Designing a minibinder for a DUF1993 family protein

The target was a DUF1993 family protein from Pseudomonadota.

Target sequence: MQSEGIEPRTVVPTRLFIHYLRQLDGLLRRVERFDPAIGGQRLHPDMFPLLQQARTATGFALRTSCPLAGREIVSFGEGDDSFASLYRELDDTLRYLAAIPDAAFDGMAARTIDTTAGFAQLRLGGAAYYTMYCLPNFFFHYSMVYAIARQAGVPVGKGDFDGYHGYPAGFSFEA

Starting binder sequence: RMRVPSDDSDDFSEEDKREARNYAVRLMMRLPGLDGDDEIARMVREGLRAKLKGFTMRQLRALIRALEADR

Co-folded model of the target and the binder:
């Protein structure tokens, strides 16, 4: 099966997250070049600063992919609140995601996932876990990095951040 | 297009907050290219709406203003 090029599966988490985490890495490097102090800026006083938003988004890639692949959650986010620490976390995360074979996600939609979300214990089917809990949280924090960067004056446009029109390469909703 | 009330505080009506929340979700869905009408986009949109339910009007305004890339 691997020899036919990319064989898309609806909702293959690692392919989605690898794509967006690479975009996030590029955005973070652009922010740092512009003004590293922006790493501590917030969209609003009650919200996480940029670097924490980025770390939270990065962590959701593993919090999503690991349970859906039938694995224990791995975390690399134990560094300080610096750009350098976040780049190391992103590199480790991308390497780990790339090592998960696509076949690990076969049957993920029906897999029962038990997890803690804030103060609540959740028990969800894999499809709801992925699309109603994990992806919204990931894209929320991902969007916050972009929003804070633009608010701070970093010259990023929608096209610089969007990357493509739809799901990552090799992803499809098989008819 | 922005429909943020110009003269209100965080005490604005629940309906105005709901509309701002829906608009913010629409803007957030455009970033990943999920602004279509397929099943996954609908489910992610619903989850984002739930995520923003606890936001104040001031938080929603700040998010909307930053995400409107056209200006």
């Amino acid at each position: 099966m691997q020899s036919e090029g990319i064989e898309p599966r609806t909702v293959v988490p690692t392919r989605l997250f690898i794509h967006y985490l690479r975009q996030l890495d590029g955005l973070l490097r652009r922010v740092e070049r512009f003004d590293p102090a922006i790493g501590g800026q917030r969209l609003h006083p009650d919200m996480f600063p940029l670097l924490q938003q980025a770390r939270t988004a990065t962590g959701f890639a593993l919090r999503t992919s690991c349970p859906l692949a039938g694995r224990e959650i791995v975390s690399f986010g134990e560094g300080d609140d610096s750009f350098a620490s976040l780049y190391r976390e992103l590199d480790d995360t991308l390497r780990y995601l790339a090592a998960i074979p696509d076949a690990a996600f076969d049957g993920m939609a029906a897999r029962t996932i038990d997890t803690t979300a804030g103060f609540a214990q959740l028990r969800l089917g894999g499809a709801a876990y992925y699309t109603m809990y994990c992806l919204p949280n990931f894209f929320f924090h991902y969007s916050m990095v972009y929003a804070i960067a633009r608010q701070a004056g970093v010259p990023v446009g929608k096209g610089d951040f969007d990357g493509y029109h739809g799901y990552p390469a090799g992803f499809s909703f098989e008819a | 297009r922005m429909r943020v009330p110009s003269d209100d505080s965080d005490d604005f009506s629940e309906e105005d907050k709901r509309e701002a929340r829906n608009y913010a979700v629409r803007l957030m869905m455009r970033l990943p290219g999920l602004d279509g009408d397929d099943e996954i986009a609908r489910m992610v949109r619903e989850g984002l709406r739930a995520k923003l339910k606890g936001f104040t009007m001031r938080q929603l305004r700040a998010l909307i203003r930053a995400l409107e890339a056209d200006r």

All structures and binding effects described here were computed, not measured.

1. The first variant was Met43Ile + Leu67Phe. Binder Met43 lay against target Thr131 and Met132, and Leu67 against target Tyr146. The variant was a much poorer predicted binder than the starting design, which remained the current lead. Ile43 kept both partners and Phe67 added target Ser143 and Phe161, but binder Met28 and Leu48 each lost a contact. The ring may have crowded the interface, though neither replacement was tested alone.

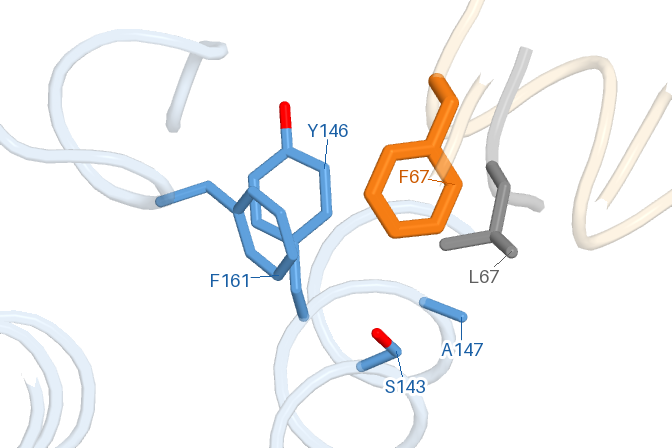
Leu67Phe beside target Ser143, Tyr146, Ala147 and Phe161, with the old side chain gray, the new one orange and target residues blue. In every panel, a dashed line is a polar contact in that particular model; some don't hold up in repeat predictions, and the text doesn't count them.

2. In Leu52Lys + Arg58Asp, the original leucine rested on target Phe140, while the arginine only grazed target His44. Predicted binding was much poorer, and no reliable binding arrangement emerged. Putting a charge against the aromatic ring was a plausible cause, but Asp58 could also have contributed.

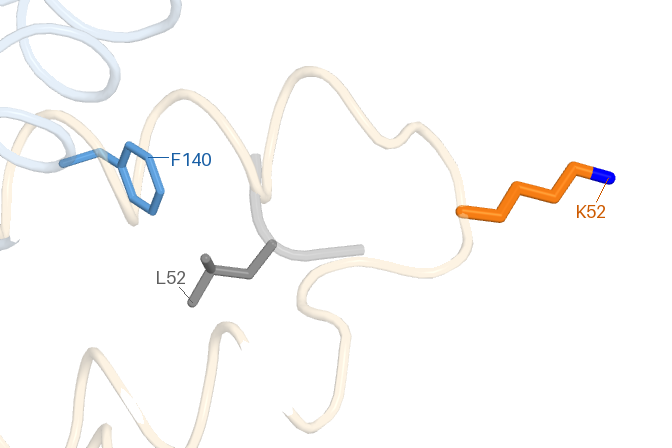
Leu52Lys near target Phe140, with the variant overlaid on the earlier pose.

3. Leu31Asp replaced a leucine that touched target Tyr146 and Phe161. This gave a poorer predicted binder. Asp31 retained only Phe161, suggesting that a short, charged side chain could not cover the two rings as leucine had.

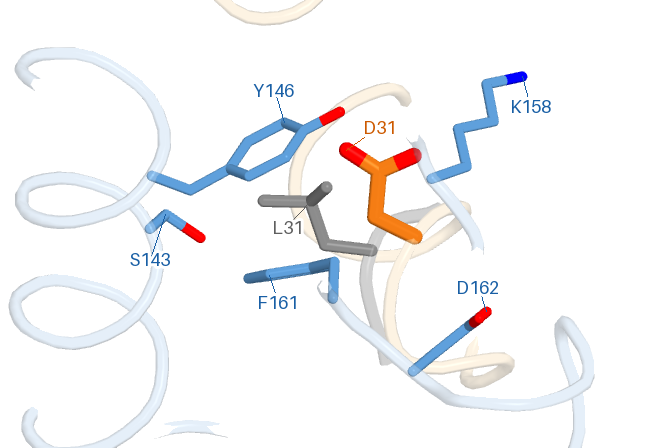
Leu31Asp with target Ser143, Tyr146, Lys158, Phe161 and Asp162.

4. Ala66Asn altered the third helix, where alanine sat against target Ala147 and its backbone hydrogen-bonded to target Arg150. The variant was a poorer predicted binder. Asn66 kept both interactions and added a hydrogen bond to the backbone of target Gln151, but binder Met28 lost target Ser143. The larger side chain may have shifted the fit.

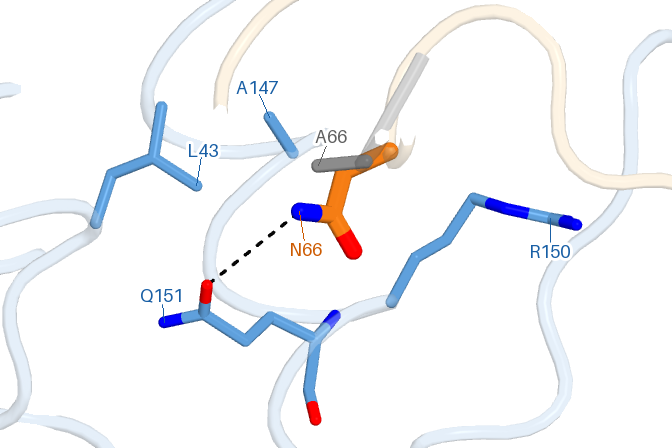
Ala66Asn with target Leu43, Ala147, Arg150 and Gln151.

5. Leu67Tyr changed the leucine that lay on target Tyr146. A much poorer predicted binder resulted. Tyr67 kept that contact, reached target Phe161 and hydrogen-bonded to target Ser143, so the contacts alone did not explain the loss. Together with the Phe67 variant, it suggested that an aromatic ring was too bulky here.

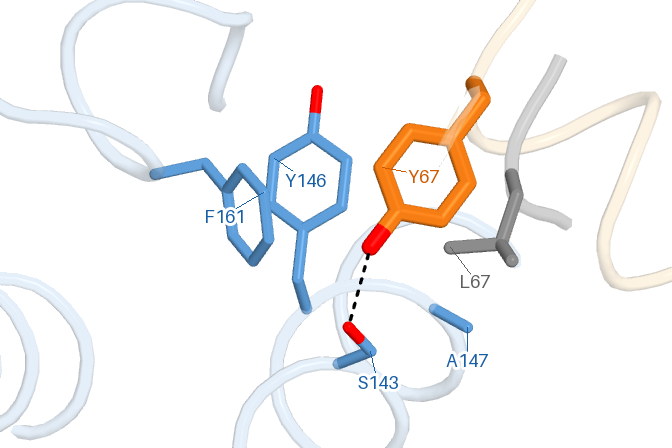
Leu67Tyr with target Ser143, Tyr146, Ala147 and Phe161.

6. Val44Gln + Arg71Lys paired a second-helix valine, nestled against target Leu135 and Pro136, with a terminal arginine that had no lasting partner. The combination was a much poorer predicted binder. Gln44 lost Leu135, binder residues 28, 43 and 67 also lost contacts, and Lys71 stayed unengaged. A polar amide on a nonpolar patch was the likelier cause.

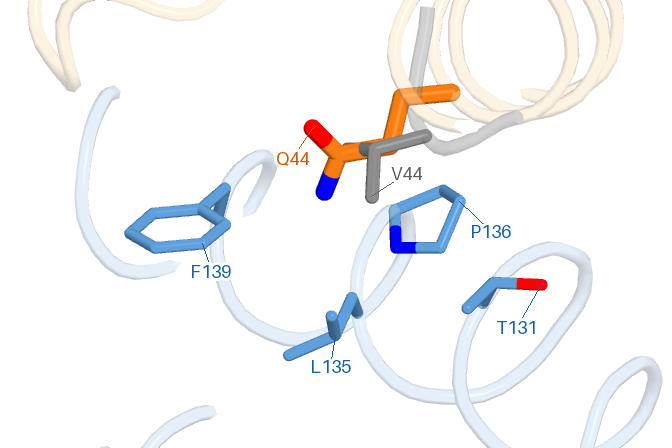
Val44Gln with target Thr131, Leu135, Pro136 and Phe139.

7. Leu48Glu replaced the leucine covering target Pro136 and Phe140. The variant proved a much poorer predicted binder, and the model could not place it with confidence. Burying a carboxylate against these nonpolar rings probably cost hydration without offering a compensating partner.

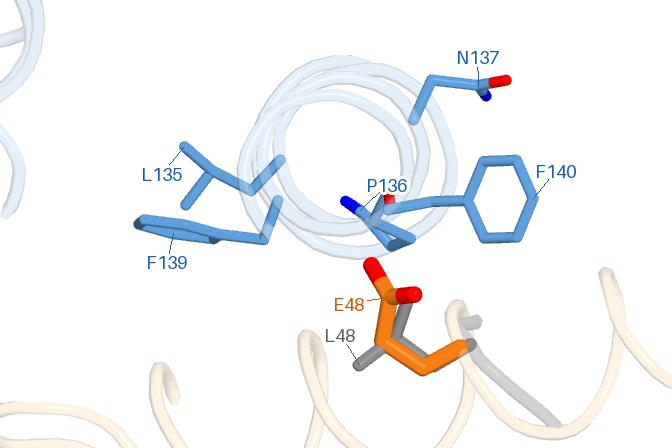
Leu48Glu overlaid on the earlier pose, with target Leu135, Pro136, Asn137, Phe139 and Phe140.

8. In Met28Ala + Glu46Gln, the first-helix methionine had reached target Phe140 and Ser143, whereas the glutamate had no stable contact. This was a much poorer predicted binder, with no dependable pose. Shortening the methionine probably left a gap beside Phe140, although its effect was not isolated.

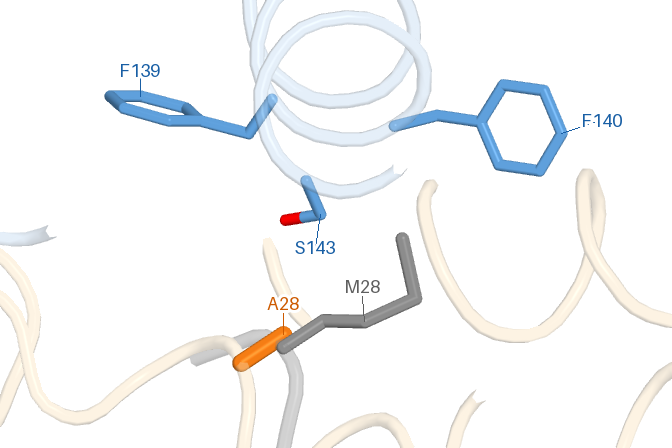
Met28Ala with target Phe139, Phe140 and Ser143.

9. Next came Pro32Leu + Leu48Val. The proline touched target Tyr20 and Phe139, with a backbone hydrogen bond to Tyr20, and the leucine covered target Pro136 and Phe140. The pair made a poorer predicted binder. Leu32 kept the hydrogen bond and lay against target Phe139 and Tyr142, while Val48 lost Phe140 and only brushed Pro136. Either too little reach at 48 or too much bulk at 32 could have been responsible.

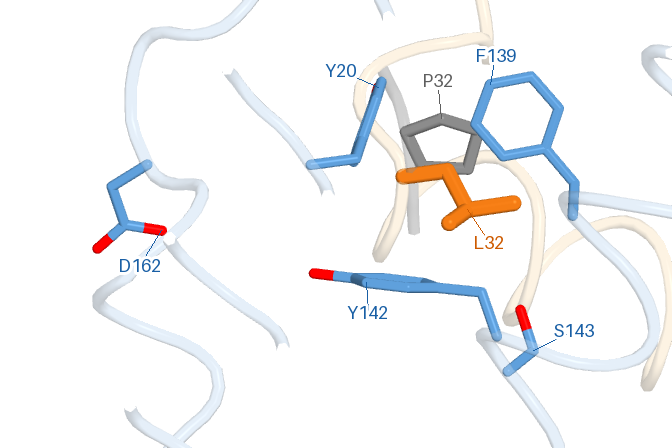
Pro32Leu with target Tyr20, Phe139, Tyr142, Ser143 and Asp162.

10. Ala66Met returned to the alanine beside target Ala147 and Arg150. Predicted binding became much poorer, and the complex had no trustworthy arrangement. Since both a polar and a nonpolar enlargement had fared badly, the limit here seemed to be space.

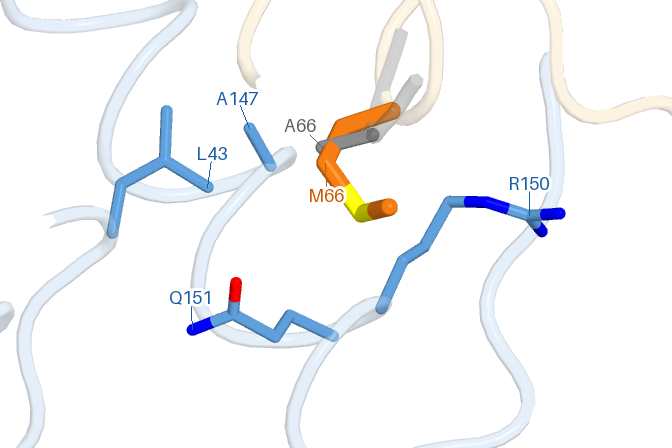
Ala66Met with target Leu43, Ala147, Arg150 and Gln151.

11. Leu31Ala + Gln59Glu changed the leucine on target Tyr146 and Phe161 and a third-helix glutamine on target His44 and Met47. The outcome was a much poorer predicted binder. Ala31 lost both rings and touched target Tyr164 instead, while Glu59 hydrogen-bonded to His44 but lost Met47. Reduced packing, and a negative charge near target Asp46, may both have mattered.

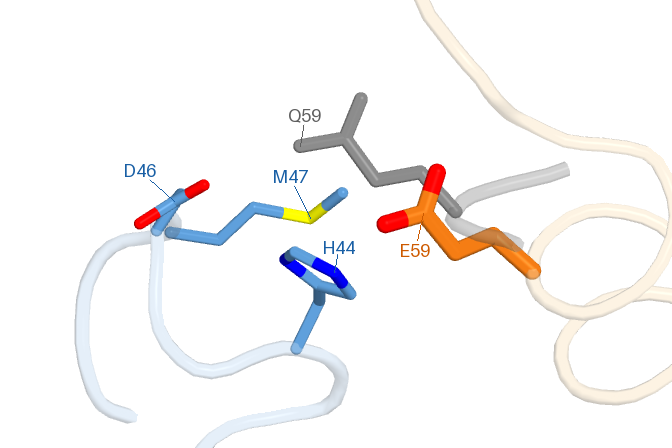
Gln59Glu with target His44, Asp46 and Met47.

12. Leu31Ala was then tried alone, again removing the leucine from target Tyr146 and Phe161. It was a poorer predicted binder than the current lead. Ala31 merely skimmed target Phe161 and Asp162, consistent with a need for a larger nonpolar side chain. The loss was milder than in the preceding pair, implying that Glu59 had added a penalty.

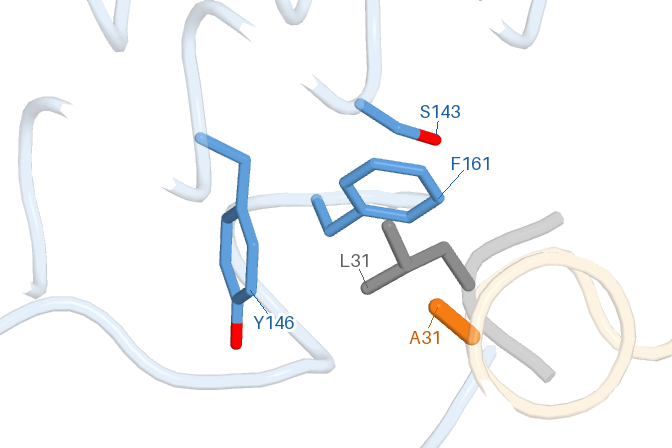
Leu31Ala with target Ser143, Tyr146 and Phe161.

13. Pro32Ala replaced the first-helix proline that met target Tyr20 and Phe139. The variant was a much better predicted binder and became the current lead. Ala32 kept only Phe139, binder Leu34 lost that same partner, and binder Leu31 gained target Lys158. These contacts did not readily explain the gain. Alanine may have relaxed the helix by restoring a backbone NH without adding leucine's bulk.

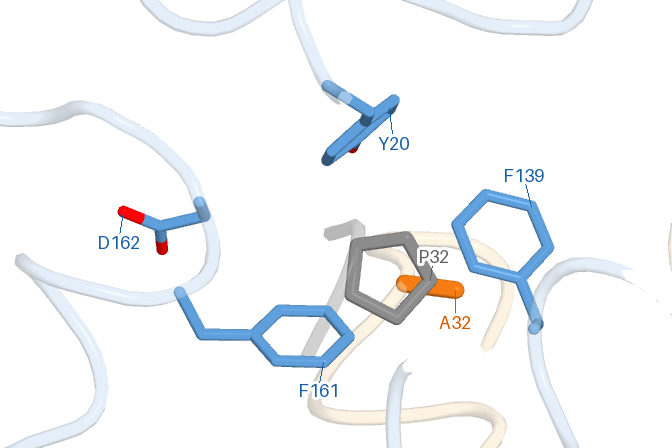
Pro32Ala with target Tyr20, Phe139, Phe161 and Asp162.

14. Gly36Asp + Ala62Trp changed a loop glycine with no regular partner and an alanine against target Leu43. Compared with the current lead, now carrying Ala32, this was a poorer predicted binder. Asp36 formed a salt bridge with target Arg9, and Trp62 added target His44. Lost loop flexibility or tryptophan's size may have outweighed those gains.

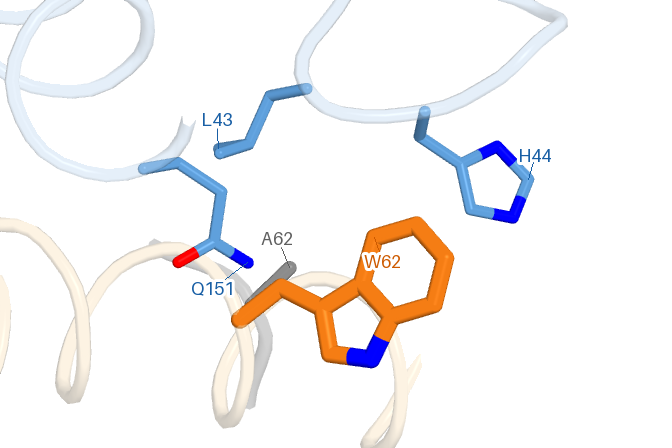
Ala62Trp with target Leu43, His44 and Gln151.

15. In Gln59Asn + Leu63Arg, the glutamine touched target His44 and Met47 and, in the current lead, hydrogen-bonded to target Asp46, while the leucine met target Leu43. The variant was a much poorer predicted binder whose placement was uncertain. Arginine probably suited its nonpolar surroundings badly, and asparagine may have been too short.

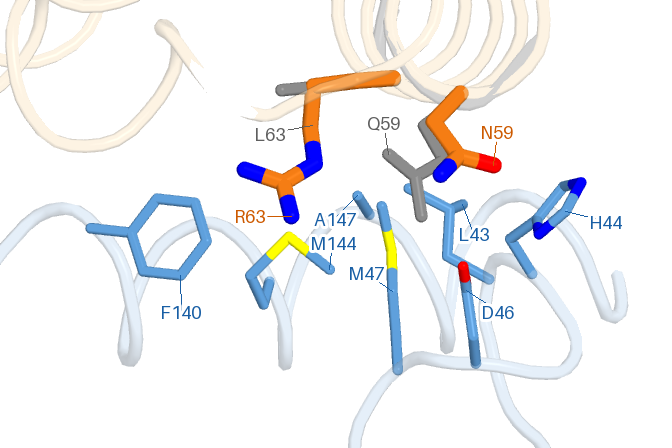
Gln59Asn + Leu63Arg overlaid on the earlier pose, with target Leu43, His44, Asp46, Met47, Phe140, Met144 and Ala147.

16. Ala32Ser + Leu63Phe altered the residues against target Phe139 and Leu43, respectively. Predicted binding was about the same, so the current lead was retained. Ser32 kept Phe139 and made a backbone hydrogen bond to target Tyr20, while Phe63 added target Ser143, Met144 and Ala147. A small residue at 32 and a larger nonpolar one at 63 appeared tolerable, unless their effects cancelled.

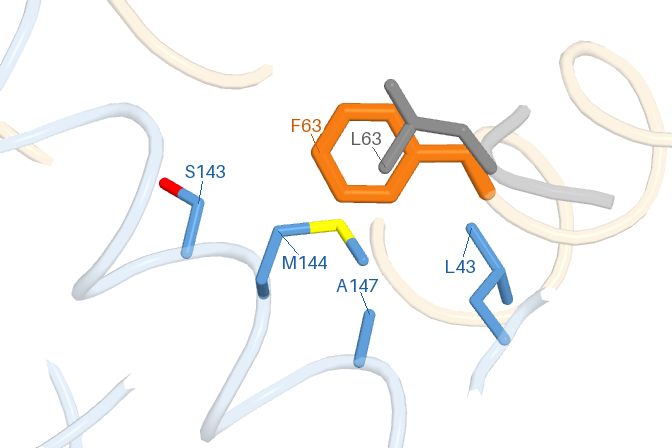
Leu63Phe with target Leu43, Ser143, Met144 and Ala147.

17. Met43Asn + Ala69Pro replaced the methionine on target Thr131 and Met132 and a loop alanine whose backbone hydrogen-bonded to target Arg150. This better predicted binder became the current lead. Asn43 kept both partners and hydrogen-bonded to Thr131, which binder Ile40 now also touched, while Pro69 made only glancing contact with Arg150. The new hydrogen bond or a stiffer tail could have helped, but their shares were unknown.

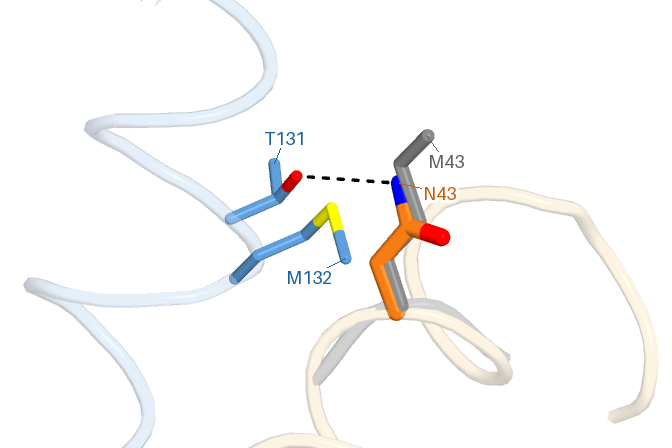
Met43Asn with target Thr131 and Met132.

18. Gln59His + Leu63Val changed the glutamine beside target His44, Asp46 and Met47 and the leucine on target Leu43. The variant was a comparable predicted binder and was not carried forward. His59 kept all three partners and added a hydrogen bond to His44, while Val63 touched target Leu43 and Met144. Both apparently preserved the roles of the residues they replaced.

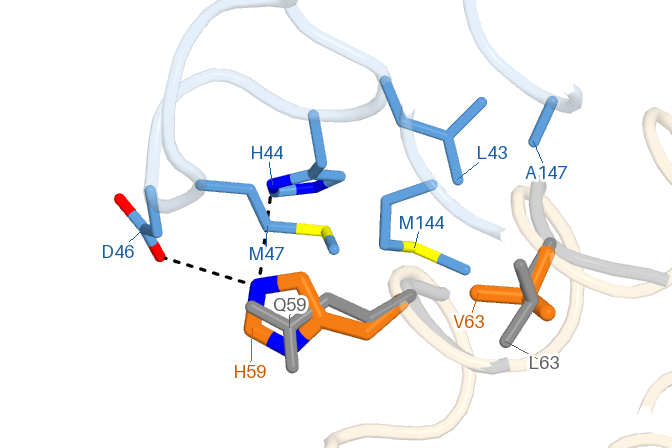
Gln59His + Leu63Val with target Leu43, His44, Asp46, Met47, Met144 and Ala147.

The best design overall was variant 17, carrying Pro32Ala + Met43Asn + Ala69Pro. It was a much better predicted binder than the starting design, with a confidently modelled interface.

Final binder sequence: RMRVPSDDSDDFSEEDKREARNYAVRLMMRLAGLDGDDEIARNVREGLRAKLKGFTMRQLRALIRALEPDR

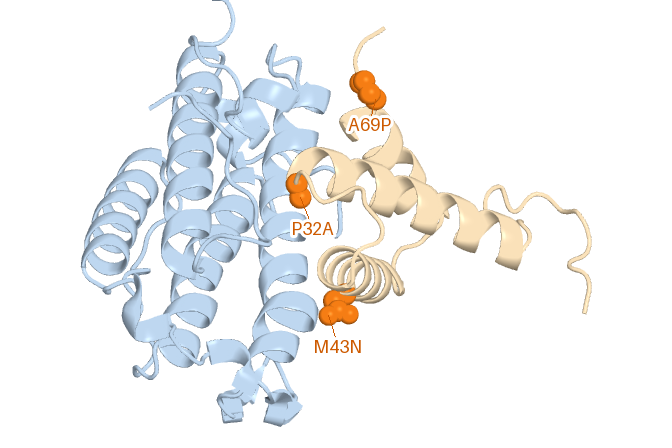
The final complex, with the target pale blue, the binder pale orange and side chains that differ from the start as orange spheres.

The predictions favored a nonpolar core, with binder Met28, Leu48, Leu52 and Phe55 around target Phe140, Val44 on target Leu135 and Pro136, and Leu31 on target Tyr146 and Phe161. Leucine at 31 and 48 had the clearest support, from single replacements. The predictions also favored a small residue at binder position 32, alanine at 66 and leucine at 67, while 63 appeared to accept nonpolar side chains of several sizes.

Polar groups belonged around that core. In the final model, binder Asn43 hydrogen-bonded to target Thr131, Lys51 to target Asn137 and Gln59 to target Asp46, a role histidine also filled. Binder Asp38 and Asp70 formed salt bridges with target Arg9 and Arg150, respectively, though these were never tested directly. The predictions argued against charging or shortening the core side chains, restoring proline at 32, enlarging 66 or placing an aromatic ring at 67, even when doing so added contacts.